Shaping a nanobody against a fimbrial protein

A tryptophan stands out from a helical stretch of our target, a fimbrial protein from Enterobacteriaceae, and neighboring loops complete the site. Every structure and outcome here is a computed prediction, and none comes from an experiment.

The target sequence is: MATGKSNVAMGLLAPESSVNSAWGFNLITGKTVTWLLDTQYGAPGRARGVGVRVYRAGNPVNFMAVSTVGSGSEGGWMPVIGSNTQQNGSQDGINYYSESFEARLASFGADTLTAGGYQSHVQVLLRIQ

The starting nanobody is: QVQLVETGGGLVQAGGSLRLSCATSGFTVSTAFSGWYRQAPGKERELVASIIKNGVTNYADSVKGRFTISRDNAKNTISLEMNSLKPDDTAVYYCNIRQSYRTGEENWGQGTQVTVSS

This is the structural model for those sequences.
Amino acid sequence: MATGKSNVAMGLLAPESSVNSAWGFNLITGKTVTWLLDTQYGAPGRARGVGVRVYRAGNPVNFMAVSTVGSGSEGGWMPVIGSNTQQNGSQDGINYYSESFEARLASFGADTLTAGGYQSHVQVLLRIQ
Amino acid sequence: QVQLVETGGGLVQAGGSLRLSCATSGFTVSTAFSGWYRQAPGKERELVASIIKNGVTNYADSVKGRFTISRDNAKNTISLEMNSLKPDDTAVYYCNIRQSYRTGEENWGQGTQVTVSS
């Protein structure tokens, strides 16, 4: 494993309930989903018609829809150190990196918009390639 | 053993109505994804209507306002009420039930033909 290279991949695994709700709105493509829905979507008090998208350095990222590790980018894996990752220097032989991620709440377009609460989460999966 | 049986298809004039029913056994519909799909000759199977765990429904744009999906948890049935039918609605209609996207097991019926004449 080469130090400071992108030998590590990560994926953002959506909760099963969020995936199942997204599936009901035909929002899943194979092993990934672009929208992170509320874990109790449709329950009393929860907003309808919205989900979260995540952006990495301004580019949208797909969540993993399946619970088992997928293959490559088709399965929602991305390099931990990507082409836009900023190197913040070196100290004592250790390289430091940073990258900007953004979570945006927006309408996914397939449901009526209603006000309410929103709650969700992701599991960050890591693997050495 | 999970079994799904679609009924209610048939021949109907444009503007008419049909009610499809999907009787299920060996499976609990109340917590599952339930959907109606259709496939016309030479076309891919498409989602027509779906209902999820909390009763939220979704419809293809081509059927919104004309079709209604419903679920009867006590009878373990899923229904599709189809009104204002058009020739373009002609297809084999299938019900589909699945507990989770991740389990991989899908349950499909044999299909019921709906034919809408002009």

We number each chain sequentially, without an antibody scheme. That tryptophan is target Trp23, and the binder meets it with Phe33 from CDR1 and with Arg98 and Tyr101 from CDR3. Each mutant is compared with its parent, the best design so far.

We begin with F33Y/I52R, which scores far below the parent. Binder Phe33 rests on target Trp23 and Gly24, and Ile52 in CDR2 rests on target Ser21. The mutant cannot be placed reliably, so crowding by the added hydroxyl or the long arginine is only a guess.

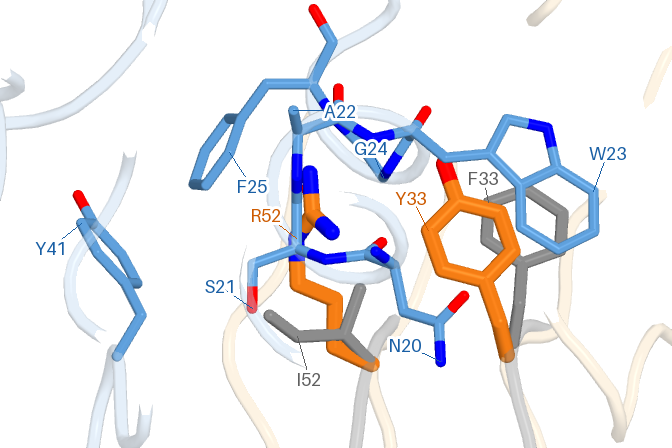
F33Y/I52R is overlaid on the parent's pose near target Ser21, Trp23 and Gly24, with old side chains gray, new ones orange and target residues blue. Throughout, dashed lines are the polar contacts of just the one model drawn; the text goes by what most predictions agree on, which may be fewer bonds.

F33N/R102E is predicted to be harmful. Asn33 keeps touching target Trp23 but trades Gly24 for Asn20. In CDR3, Arg102 lies against target Leu13, Glu16, Ala65 and Val66, whereas Glu102 only hydrogen-bonds to Ser67. Either the lost aromatic ring or a negative charge near Glu16 could be responsible.

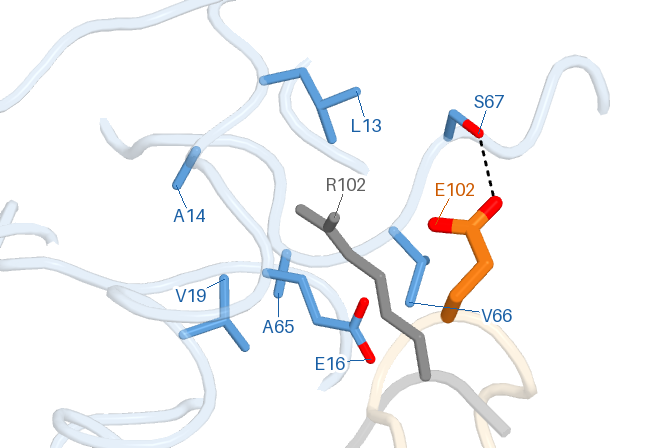
R102E is shown with target Glu16, Ala65, Val66 and Ser67.

Q99R/R102S scores above the parent. In CDR3, Gln99 only grazes target Asn20, while Arg99 hydrogen-bonds to it through the binder's backbone. Ser102 retains just the Val66 contact, but binder Tyr37 gains a hydrogen bond to target Trp23. The loop may settle more comfortably, though we cannot credit either replacement alone. Both go forward in the new parent.

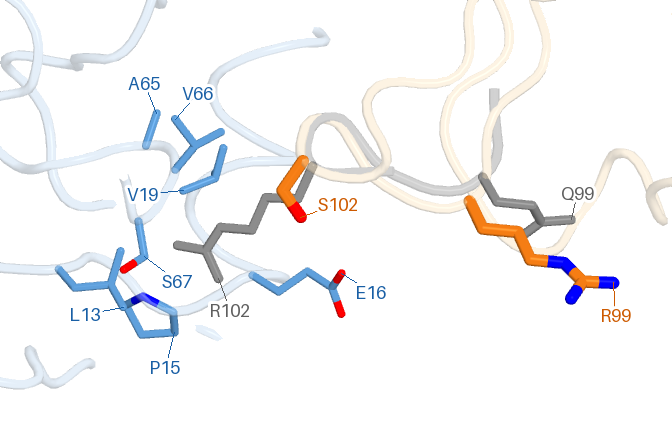
Q99R/R102S appears beside target Leu13, Glu16 and Val66.

R99H/Y101K is expected to hurt. Binder Tyr101 nestles among target Val19, Trp23, Ile28, Ala65 and Val66 and hydrogen-bonds to the Gly30 backbone. Lys101 merely brushes Glu16, and His99 loses the bond to Asn20. A charged amine probably suits that hydrophobic pocket poorly.

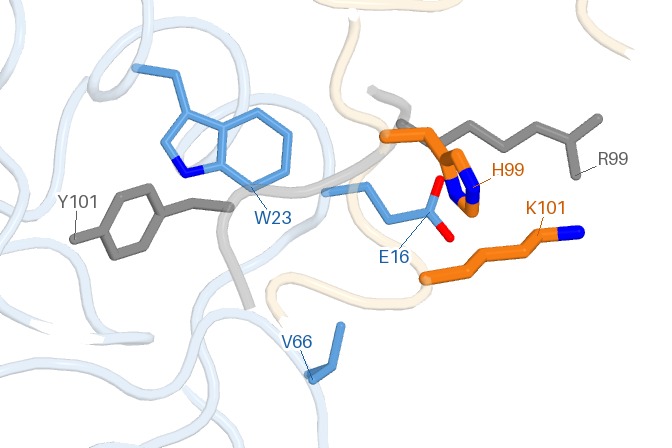
R99H/Y101K is shown near target Glu16, Trp23 and Val66, with the parent overlaid on the mutant's pose.

With V56N/Y101F, the prediction is a large destabilization of the complex. In the parent, Val56 of CDR2 touches target Phe25, Tyr41 and Arg48. The mutant makes that position polar and removes the hydroxyl of binder Tyr101, but it has no dependable pose to tell us which matters.

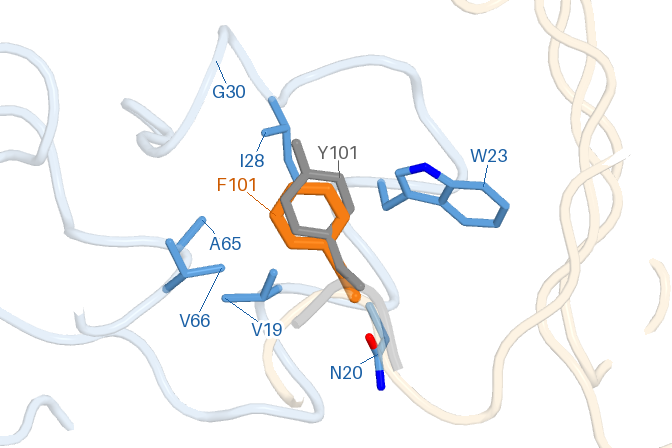
Y101F is drawn among target Val19, Trp23, Ile28 and Gly30.

S50L/S100A/Y101R scores far below the parent. Binder Ser50, in CDR2, hydrogen-bonds to the target Gly24 backbone, and Ser100, in CDR3, to target Glu16. Both hydroxyls disappear, and a charge replaces the ring in the pocket. The new arrangement is too uncertain to separate these effects.

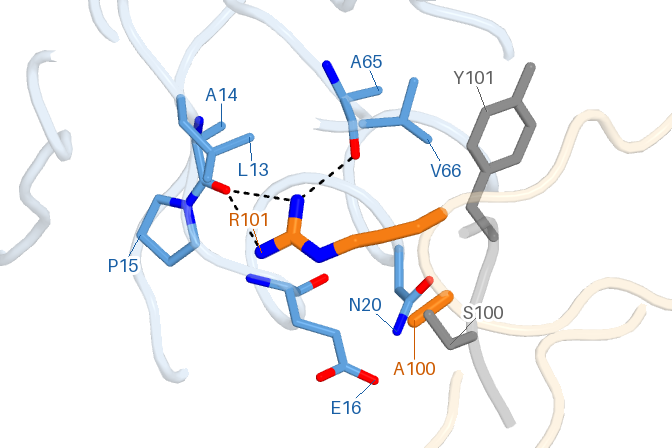
S100A/Y101R is shown with target Glu16, Asn20 and Ala65.

F33D/I52A/R99W is predicted to be very harmful. It puts a carboxylate where a ring met target Trp23, shortens the side chain against Ser21, and adds bulk where the binder's backbone meets Asn20. Any of these might disturb the fit along the helix, but no trustworthy pose emerges.

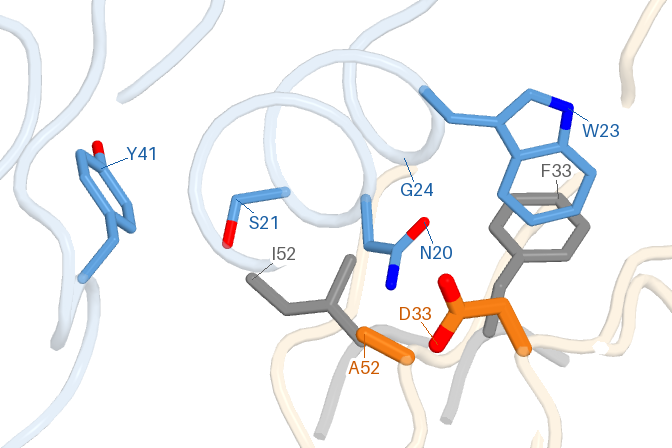
F33D/I52A appears near target Ser21, Trp23 and Gly24.

F33H/S100E/S102N is expected to hurt badly. Binder Glu100 sits close to target Glu16, replacing a hydrogen bond with a pair of like charges. Repulsion is a plausible cause, although His33 also loses target Gly24, and Asn102 only skims Val66.

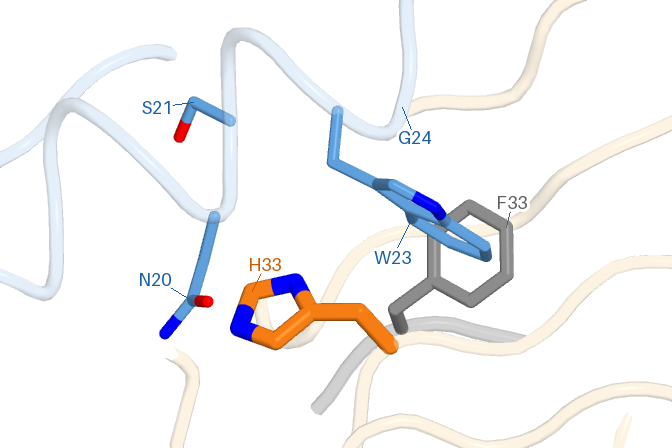
F33H is drawn beside target Asn20, Trp23 and Gly24.

S50L/R98W/Y101I is predicted to destabilize the complex severely. The parent's residues here all touch target Trp23 or Gly24. Leucine and isoleucine cannot make the side-chain hydrogen bonds of serine and tyrosine, but with the mutant's placement unresolved, that explanation stays tentative.

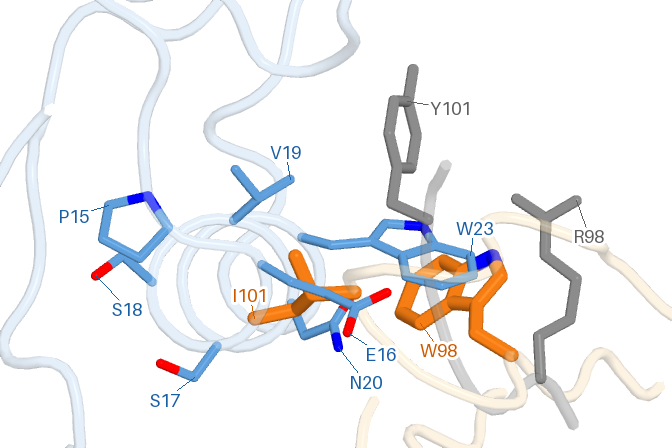
R98W/Y101I is overlaid on the parent's pose near target Val19, Asn20 and Trp23.

S50V/N96K/Y101F scores far below the parent. Val50 still touches target Gly24, and Phe101 still occupies much of the pocket, but their hydrogen bonds are gone, as is the one from binder Tyr37. In CDR3, Lys96 leans on target Trp23, which Asn96 scarcely reached. Packing seems not to compensate for the missing polar contacts.

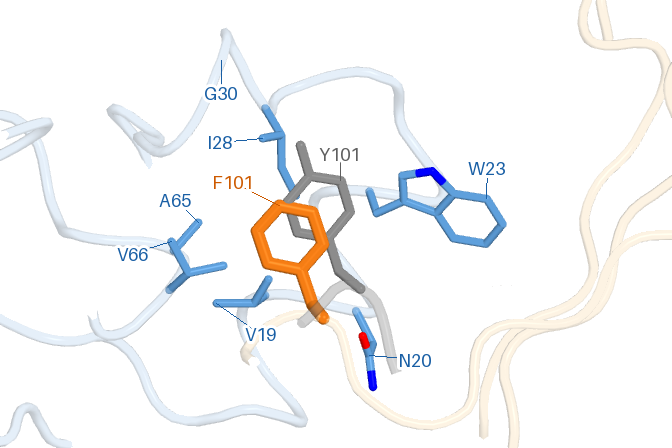
Y101F is shown with target Val19, Ile28, Gly30 and Val66.

For F33L/S100L/Y101H, the predicted harm is large. Leu33 preserves the contacts with target Trp23 and Gly24, but Leu100 lies against Glu16 with no hydrogen bond, and His101 makes no lasting contact. Vacating the pocket with so little in return may be the problem.

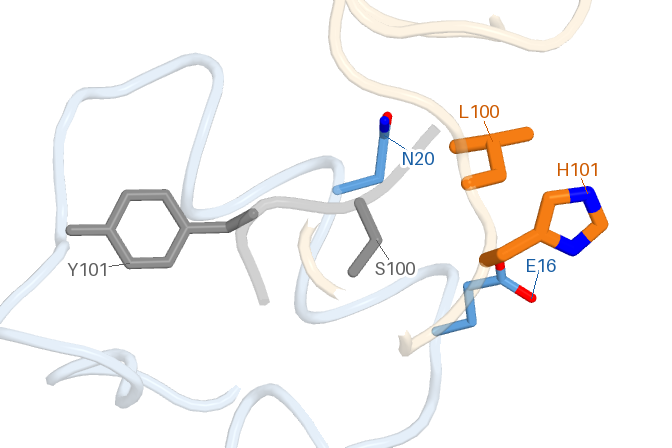
S100L/Y101H appears near target Glu16 and Asn20, with the parent overlaid on the mutant's pose.

Y101P alone scores below the parent. Proline touches target Glu16, Val19 and Trp23 but no longer reaches Ile28, Ala65 or Val66. It has neither a hydroxyl nor a backbone NH, which fits the loss of the bonds to Gly30 and Asn20.

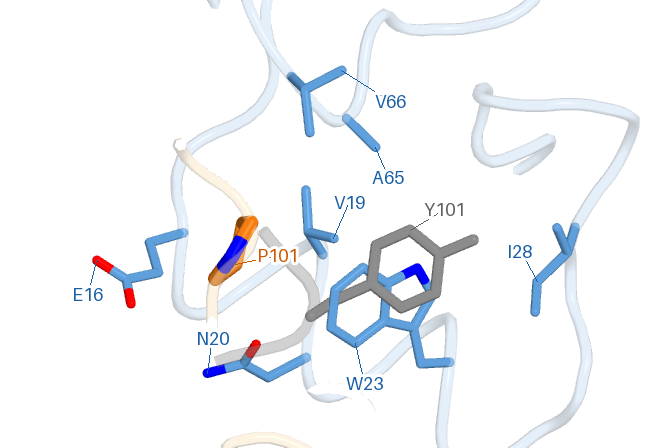
Y101P is drawn among target Glu16, Val19, Trp23 and Ile28.

N54V is expected to hurt greatly. Binder Asn54, in CDR2, hydrogen-bonds to the target Tyr41 backbone and lies against Gly42 and Ala43. The mutant has no reliable placement. Valine branches close to the backbone and may fit this turn poorly while offering nothing for the lost bond.

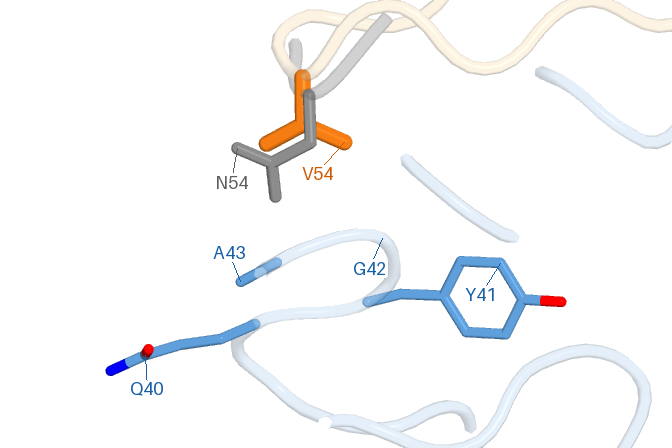
N54V is shown beside target Gln40, Tyr41, Gly42 and Ala43.

R98S is predicted to destabilize the complex strongly. Binder Arg98 lays its long side chain on target Trp23, which serine probably cannot reach. Losing that cover without a substitute may be costly, though we have no firm pose to check.

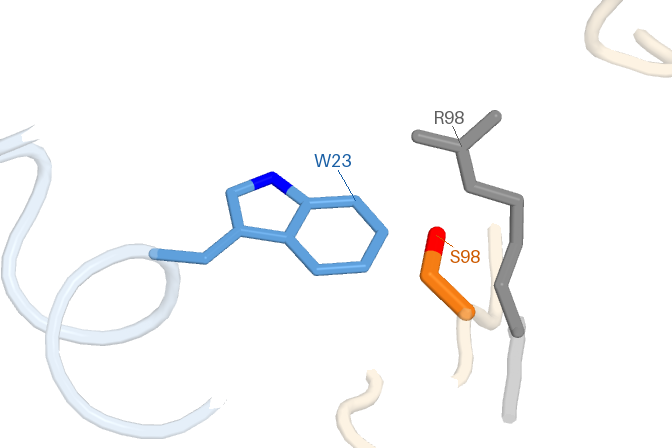
R98S is overlaid on the parent's pose beside target Trp23.

V56I/T57D/R98P is predicted to be harmless, scoring about level, so the parent stays. Ile56 trades target Phe25 for Gly42, and Asp57 loses threonine's faint touch on Phe25. Pro98 moves to Asn20, while binder Arg99 takes over packing against target Trp23 and bonds to the Gly30 backbone. That handover may explain why losing Arg98 is tolerated here.

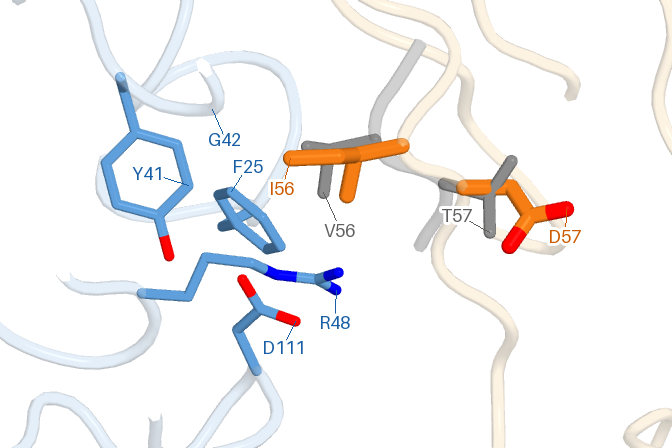
V56I/T57D appears with target Phe25, Tyr41, Gly42 and Arg48.

N54Y is predicted to be helpful. Tyr54 gives up the bond to target Tyr41, keeps Gly42 and Ala43, and adds Gln40. So that bond is dispensable, and a broad ring apparently covers this loop in a way valine cannot. The replacement joins the parent.

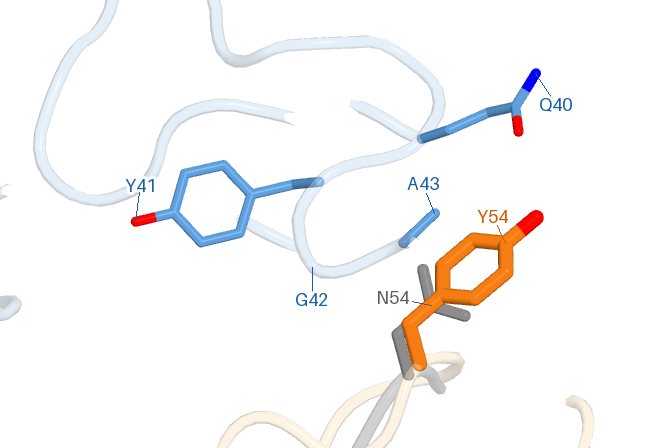
N54Y is shown beside target Gln40, Tyr41, Gly42 and Ala43.

S34G/S100G/Y101Q scores above the parent and takes its place. Gln101 leaves the tyrosine's pocket to lie along target Leu13, Pro15 and Glu16, hydrogen-bonding to the backbones of Ala14 and Ala65. Gly100 loses serine's bond to Glu16, but the backbones of binder Gly100 and Thr31 now bond to target Asn20. Position 34, in CDR1, makes no steady contact before or after. Glycine may let CDR3 rearrange, but the replacements are not tested separately.

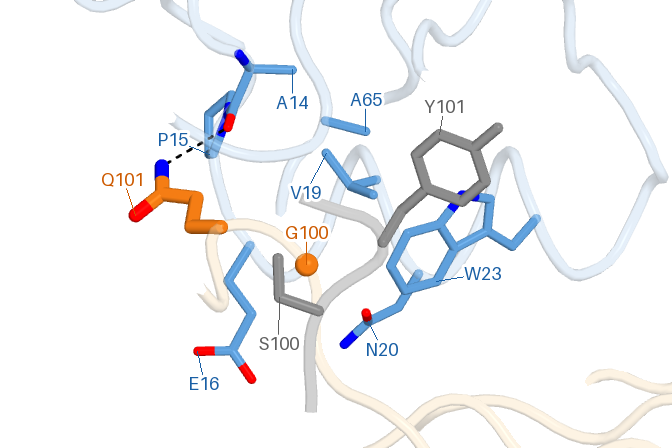
S100G/Y101Q is shown near target Ala14, Glu16, Asn20 and Ala65, with the parent overlaid on the mutant's pose.

That mutant is the best design overall. It carries S34G/N54Y/Q99R/S100G/Y101Q/R102S, scores far above the start, and has a confidently predicted interface.

Its sequence is: QVQLVETGGGLVQAGGSLRLSCATSGFTVSTAFGGWYRQAPGKERELVASIIKYGVTNYADSVKGRFTISRDNAKNTISLEMNSLKPDDTAVYYCNIRRGQSTGEENWGQGTQVTVSS

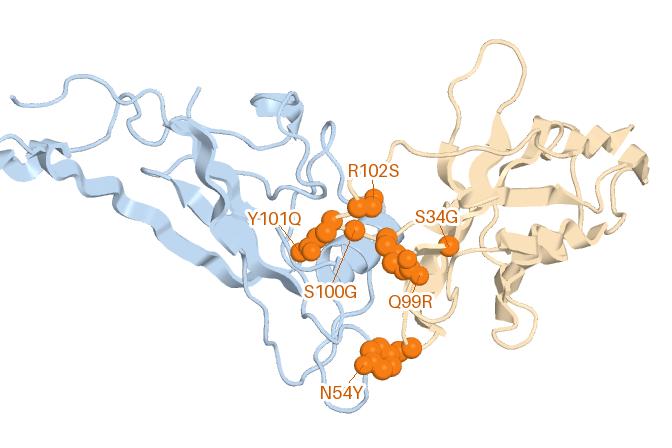
The whole final complex has the target in pale blue, the binder in pale orange and the side chains that differ from the start as orange spheres.

So what does this target want? The predictions favor covering target Trp23 with an aromatic ring at binder position 33 and a long side chain such as Arg98. They favor a small hydrogen-bonding serine at 50 against target Gly24, hydrophobic side chains at 52 and 56, and tyrosine at 54 over the loop around target Gly42. Apart from positions 54 and 98, these preferences rest on combined replacements.

In CDR3, they favor Arg99, which ends in a salt bridge with target Glu16, small residues at 100 and 102, and backbone hydrogen bonds to target Asn20. Position 101 does best when it both packs and hydrogen-bonds to the target's backbone, as tyrosine does, or glutamine alongside the glycine replacements. The predictions argue against acidic side chains near target Glu16, larger aliphatic residues at binder position 50, valine at 54, and giving up contacts at 98 or 101 with nothing to take their place.